The target is a GTP-binding protein from Gammaproteobacteria: MAKIPREYLQKRECLGGLVVLMDIRHPLKDLDQQMIEWAVSADLPVMLLLTKADKLSQSARSKQVKMVREAILPFQGDIQVEAFSAQNKIGIDKLAAKLDSWFAPLFV

The starting nanobody, numbered sequentially along its chain, is: EVQLVESGGGVVQPGGSLRLSCVASRIVDSIGVNAWYRQTPGNQRDWLATIFSFGYRFYADSVKGRFTVSRDNAKNTVYLQMNSLRPEDTALYYCRDFQNNYWGQGTLVTVSS

In silico complex, binder last:
Amino acid sequence: MAKIPREYLQKRECLGGLVVLMDIRHPLKDLDQQMIEWAVSADLPVMLLLTKADKLSQSARSKQVKMVREAILPFQGDIQVEAFSAQNKIGIDKLAAKLDSWFAPLFV
Amino acid sequence: EVQLVESGGGVVQPGGSLRLSCVASRIVDSIGVNAWYRQTPGNQRDWLATIFSFGYRFYADSVKGRFTVSRDNAKNTVYLQMNSLRPEDTALYYCRDFQNNYWGQGTLVTVSS
Repeated sequence: MAKIPREYLQKRECLGGLVVLMDIRHPLKDLDQQMIEWAVSADLPVMLLLTKADKLSQSARSKQVKMVREAILPFQGDIQVEAFSAQNKIGIDKLAAKLDSWFAPLFV
Repeated sequence: EVQLVESGGGVVQPGGSLRLSCVASRIVDSIGVNAWYRQTPGNQRDWLATIFSFGYRFYADSVKGRFTVSRDNAKNTVYLQMNSLRPEDTALYYCRDFQNNYWGQGTLVTVSS
């Protein structure tokens, strides 16, 4: 079964944004970078979730979030970066708020 | 342990050119995001240029058109070609690897007549 092509997702104007998941310990792999570039070029807001944040101390977590924010600045798109762990409820409120902001026009 | 080593700095006249190199001491299996920064005494490091693994390159306005970042993945080397150098380009130049969150030690560029 072929995967849904990247071009198909880009052409769907009903998309409210893109959430990109990457391991907080190994962020910004090649495919992650390409997805971010694609989303910005398609004028989609992007939320980057640095997953498994519970595996790092608070200090290491903050360092990784800052590093990713600095790395993606050249794209200049609407990109938010947050640490995330569903197990420890890290970042859940920020994810929920972002999703609500993307879908608010659809509920009016 | 990954070490980044910058080289190619030196003294050059205004209007001159230099090519900086940044070599990783160990082979990195993942394709990286690399950047160049510079720093003058008493100031924070200023971002200059970033190159992404898929070849896209971005520049700060202060160096756009004069500096070019490039990478040779086979040699684990990132380059900064600096043309039309000005006295205000005098600084310690650093490379950065975002995949491993490492900085180099810096290479000094002095532009003076």

All structures and outcomes here are computed predictions about the binding interface, not measurements.

Round 1 puts phenylalanine in place of the nanobody's Tyr56 and lysine in place of Arg96. As a result, predicted affinity falls sharply. In the template, the best design so far, Tyr56 of CDR2 rests against the target's Glu37, and Arg96 of CDR3 forms a salt bridge with the target's Glu70. Lysine keeps the charge but has less reach, which may matter, although the mutant has no reliable pose to inspect.

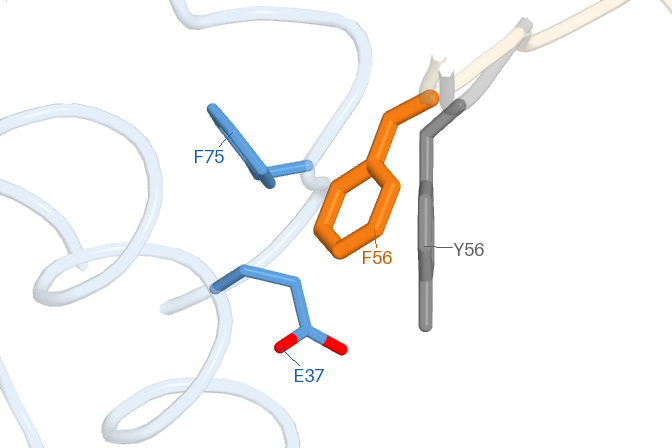
Phenylalanine in place of Tyr56, by target Glu37 and Phe75, with the old side chain gray, the new orange and target residues blue. Only one of the repeated predictions is pictured each time, with dashes for its possible hydrogen bonds; the description keeps to bonds found in a majority of the models.

Round 2 pairs lysine in place of Arg96 with arginine in place of Gln99; predicted binding is greatly diminished. The template's Gln99, in CDR3, hydrogen-bonds to the backbone of Leu28 in a target loop. The mutations may disturb both this bond and the salt bridge, but the complex is too uncertain to tell.

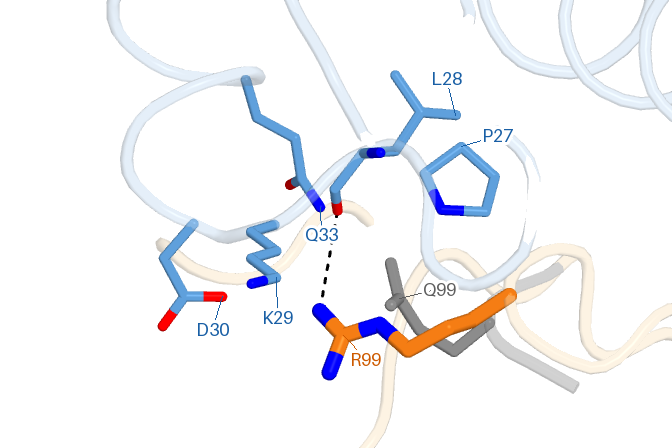
Arginine in place of Gln99, near target Leu28 and its neighbors.

Round 3 tries glycine in place of Ser53 and isoleucine in place of Phe98. Versus the template, this pair is predicted to bind far worse. Ser53, in CDR2, hydrogen-bonds to the target's Asp30 and Gln33, while Phe98, in CDR3, lies against helical Met67, Glu70 and Ala71. A hydroxyl and a ring vanish together, and no dependable pose remains to apportion the loss.

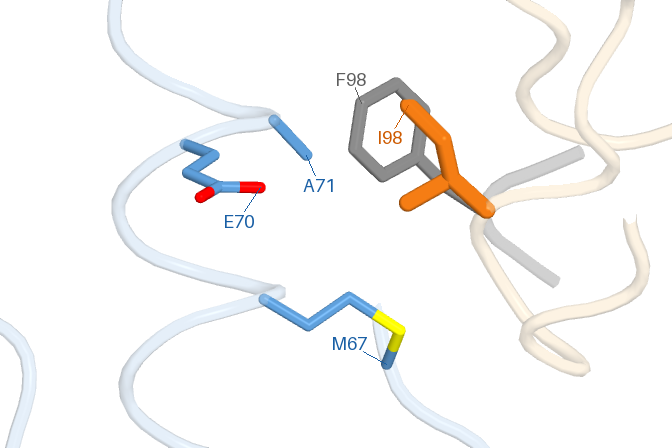
Isoleucine in place of Phe98, with target Met67, Glu70 and Ala71.

In round 4, alanine in place of both Val33 and Phe58 severely compromises predicted affinity. Val33, in CDR1, only grazes the target's Leu28 and Gln33, whereas Phe58, in CDR2, covers its Pro74 and Phe75. Lost nonpolar surface is a plausible cause, though the mutant cannot be placed with confidence.

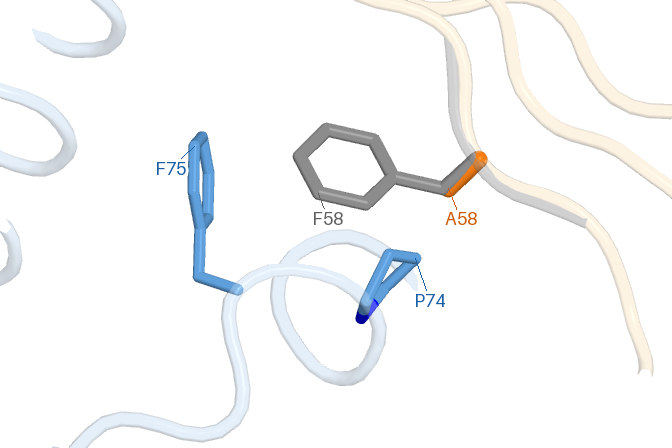
Alanine in place of Phe58, overlaid on the template's pose by target Pro74 and Phe75.

Scoring round 5, leucine in place of Phe98 and tyrosine in place of Gln99, suggests much poorer binding. Leucine offers the target's Met67 and Ala71 no flat ring, and tyrosine may be unable to reproduce glutamine's bond to the target backbone. The pose is unresolved, and either could be responsible.

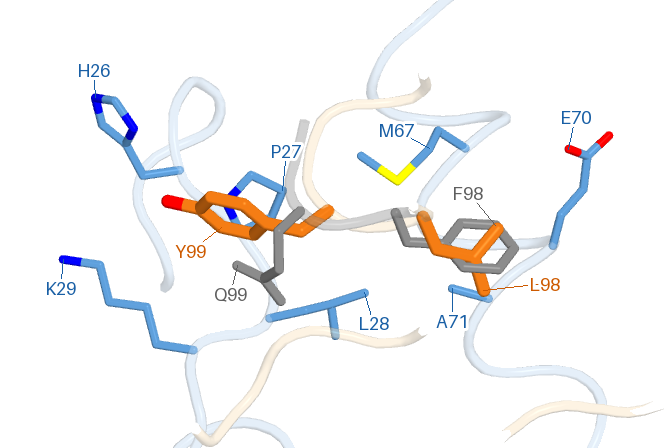
Leucine and tyrosine in place of Phe98 and Gln99, overlaid on the template's pose near target Leu28, Met67, Glu70 and Ala71.

If the nanobody takes serine in place of Thr50 and alanine in place of Phe98, as in round 6, it is expected to bind far less strongly. Thr50, in CDR2, touches the target's Pro74. Trimming its methyl group along with the Phe98 ring probably thins two contact patches, and no credible pose emerges.

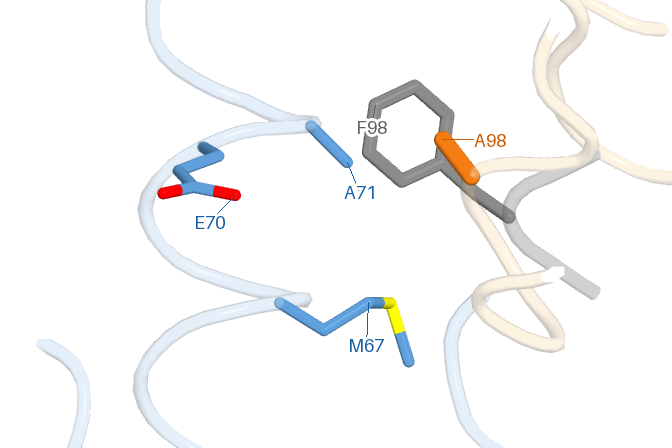
Alanine in place of Phe98, overlaid on the template's pose by target Met67, Glu70 and Ala71.

Round 7 brings leucine in place of Phe52 and glutamate in place of Tyr56, and predicted affinity decreases. Phe52, in CDR2, sits against the target's Gln33 and Phe75. Leucine may cover them less well, and the new glutamate could repel the target's Glu37, but the uncertain pose confirms neither idea.

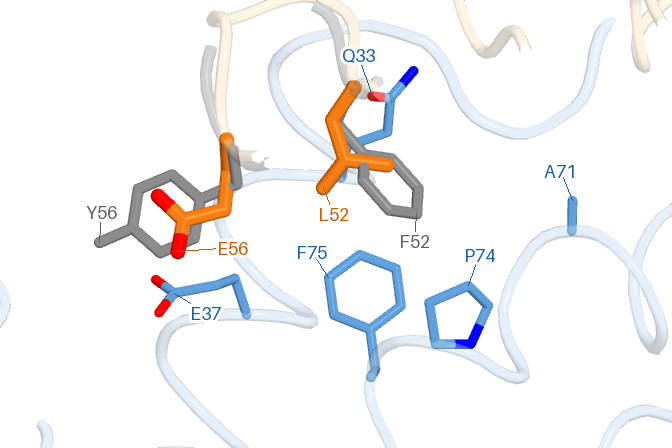
Leucine and glutamate in place of Phe52 and Tyr56, near target Gln33, Glu37 and Phe75.

The round 8 mutant carries histidine in place of Arg96 and isoleucine in place of Phe98; modelled binding is much diminished. Histidine is short and mostly uncharged, an unlikely substitute in the salt bridge to the target's Glu70. With the Phe98 ring also gone and no settled pose, its share is unknown.

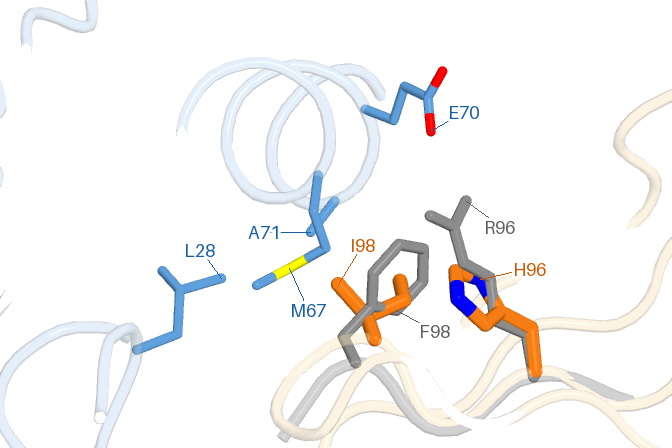
Histidine and isoleucine in place of Arg96 and Phe98, overlaid on the template's pose near target Met67, Glu70 and Ala71.

Round 9 tests methionine in place of Phe98 alone. Against the template, it is predicted to bind far worse. This mutation by itself leaves no trustworthy pose, although methionine is hydrophobic and similar in size. The target's Met67, Glu70 and Ala71 seem to need a flat, rigid ring, a reading that also fits the isoleucine, leucine and alanine mutants.

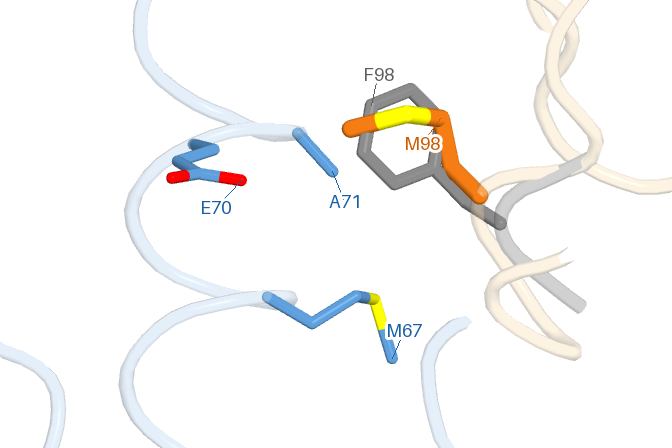
Methionine in place of Phe98, with target Met67, Glu70 and Ala71.

In round 10, asparagine in place of Phe58 and isoleucine in place of Phe98 badly compromise computed affinity. Polar asparagine looks ill suited to the target's Pro74 and Phe75. Still, the pose is indeterminate, and losing Phe98 could account for the result alone.

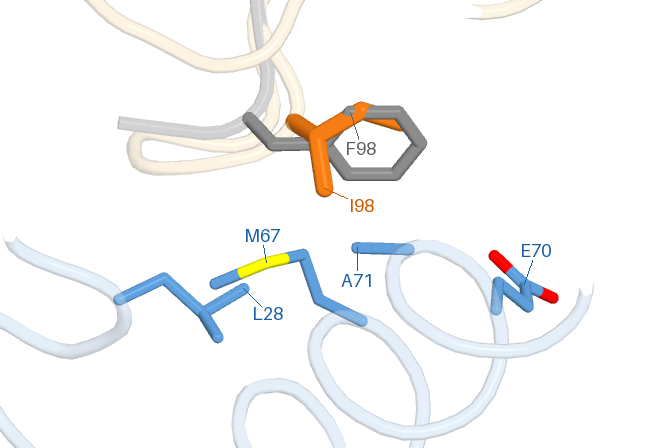
Isoleucine in place of Phe98, overlaid on the template's pose near target Met67, Glu70 and Ala71.

Scoring tyrosine in place of Thr50, in round 11, points to much poorer binding. Threonine already reaches the target's Pro74, so a large ring may crowd that spot. This is an inference, since the mutant has no convincing placement.

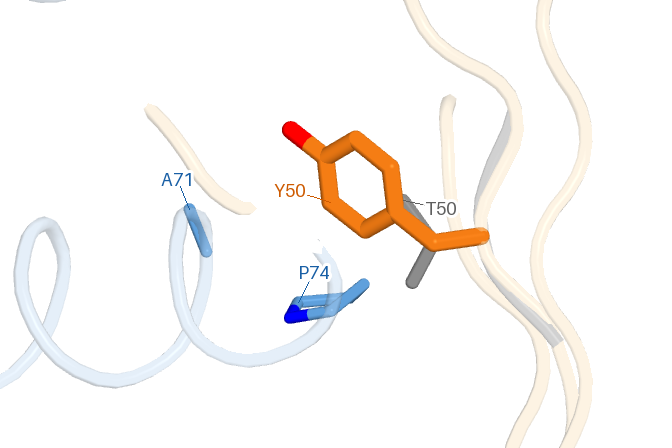
Tyrosine in place of Thr50, overlaid on the template's pose by target Ala71 and Pro74.

Given isoleucine in place of Val33 in round 12, the nanobody is expected to bind more strongly. Where valine only brushes the target's Leu28 and Gln33, isoleucine packs against both. Its extra carbon apparently fills a small gap while keeping valine's branching near the backbone. This design becomes the template.

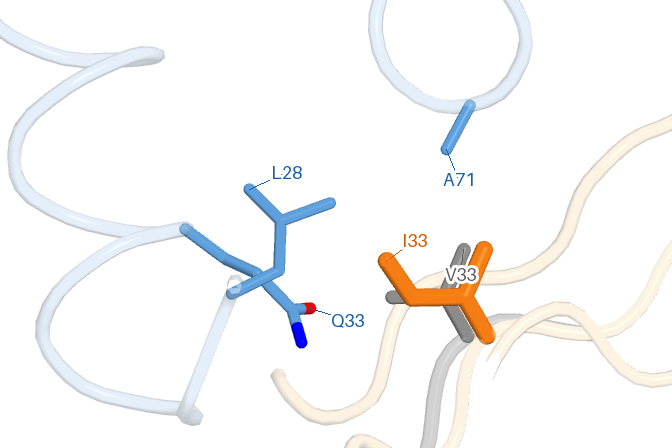
Isoleucine in place of Val33, with target Leu28, Gln33 and Ala71.

Round 13 puts leucine in place of Ile33 and lysine in place of Arg96, and predicted affinity drops steeply. Leucine branches differently and may fit the target's Leu28 and Gln33 less snugly. However, every mutant with Lys96 has lost a reliable pose, this one included, so leucine cannot be judged separately. The template keeps Ile33 and Arg96.

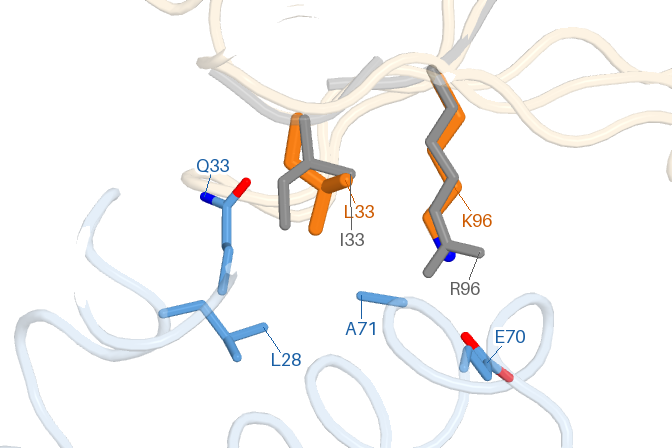
Leucine and lysine in place of Ile33 and Arg96, overlaid on the template's pose near target Leu28, Gln33 and Glu70.

The round 14 mutant has leucine in place of Phe52 and glycine in place of Ser53; predicted binding is diminished. Phe52 contacts the target's Gln33, Pro74 and Phe75 in the current template, but leucine reaches only Phe75. Glycine retains the backbone hydrogen bond to the target's Gln33 while giving up serine's side-chain bonds to Asp30 and Gln33. Both losses probably contribute, and neither mutation is kept.

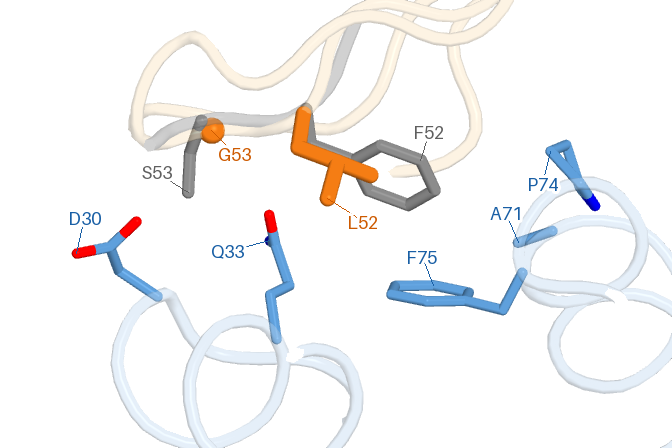
Leucine and glycine in place of Phe52 and Ser53, near target Asp30, Gln33, Pro74 and Phe75.

Round 15 introduces valine in place of Tyr56 and leucine in place of Phe58. Versus the template, this design is predicted to bind better. Leu58 still lies against the target's Pro74 and Phe75, so a ring seems unnecessary there. Val56 makes no consistent target contact, and the nanobody's Thr50 and Phe52 both lose touch with Pro74. The contacts therefore do not explain the gain. Both mutations enter the template.

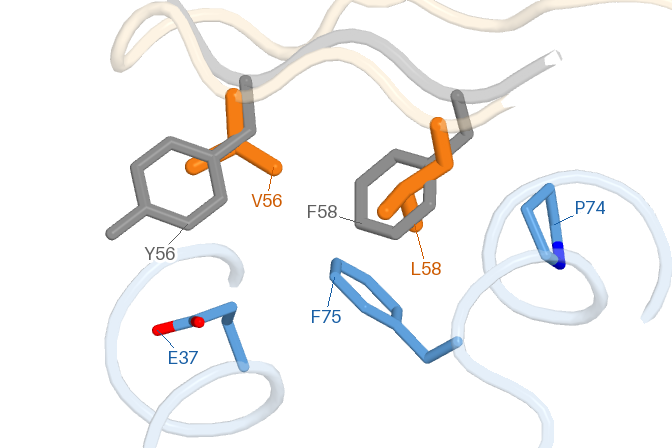
Valine and leucine in place of Tyr56 and Phe58, with target Glu37, Pro74 and Phe75.

In round 16, tyrosine in place of Phe54 and arginine in place of Val56 boost predicted affinity. Tyr54, in CDR2, preserves the ring's packing against the target's Gln33, Gln34 and Glu37, and adds a hydrogen bond to Glu37 and a backbone hydrogen bond to Asp30. Arg56 reaches Glu37 too, lying against it and forming a salt bridge. Elsewhere, the nanobody's Ile31 gains contact with the target's Met67, and Phe52 regains Pro74. Complementing the acidic Glu37 plausibly helps, though neither mutation is tested alone. Both are kept.

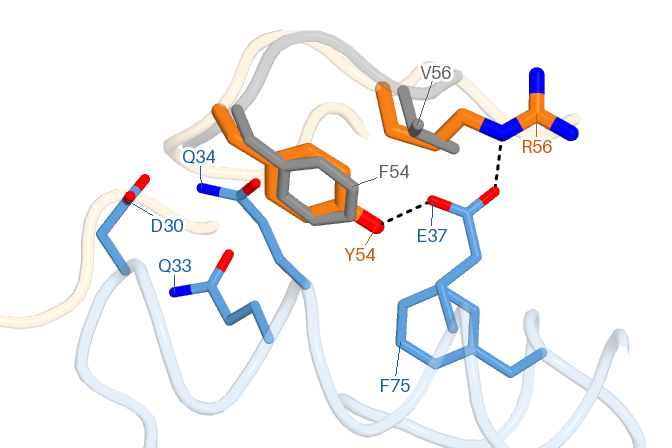
Tyrosine and arginine in place of Phe54 and Val56, near target Asp30, Gln33, Gln34 and Glu37.

The best design overall thus carries Ile33, Tyr54, Arg56 and Leu58. It has a confidently modelled interface and is predicted to bind far better than the starting nanobody. Its sequence is: EVQLVESGGGVVQPGGSLRLSCVASRIVDSIGINAWYRQTPGNQRDWLATIFSYGRRLYADSVKGRFTVSRDNAKNTVYLQMNSLRPEDTALYYCRDFQNNYWGQGTLVTVSS

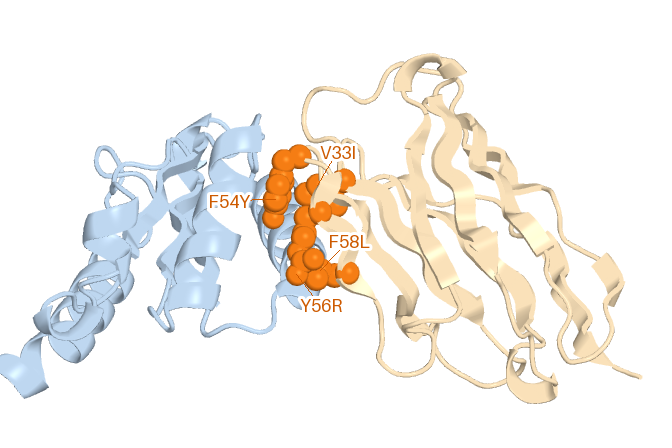
The whole final complex, with the target pale blue, the nanobody pale orange and side chains that differ from the start as orange spheres.

On this mostly helical site, the predictions favor well-fitted hydrophobic side chains combined with partners for the acidic residues. The clearest evidence from single mutations is for phenylalanine at binder position 98, against the target's Met67, Glu70 and Ala71, and isoleucine at 33, against its Leu28 and Gln33. The binder's Ile31 adds packing on Leu28 and Met67, while its framework Trp47, Phe52 and Leu58 share the target's nonpolar Pro74 and Phe75 patch.

Among polar contacts, the models favor arginine at binder position 96 for the target's Glu70, serine at 53 for Asp30 and Gln33, and tyrosine at 54 with arginine at 56 for Glu37. They argue against replacing the Phe98 ring with a nonaromatic side chain or putting a bulky ring at binder position 50. More tentatively, because these mutations come only in pairs, they disfavor shortening Arg96, changing Phe52, Ser53 or Gln99, placing an acid at 56, and using small or polar residues at 58.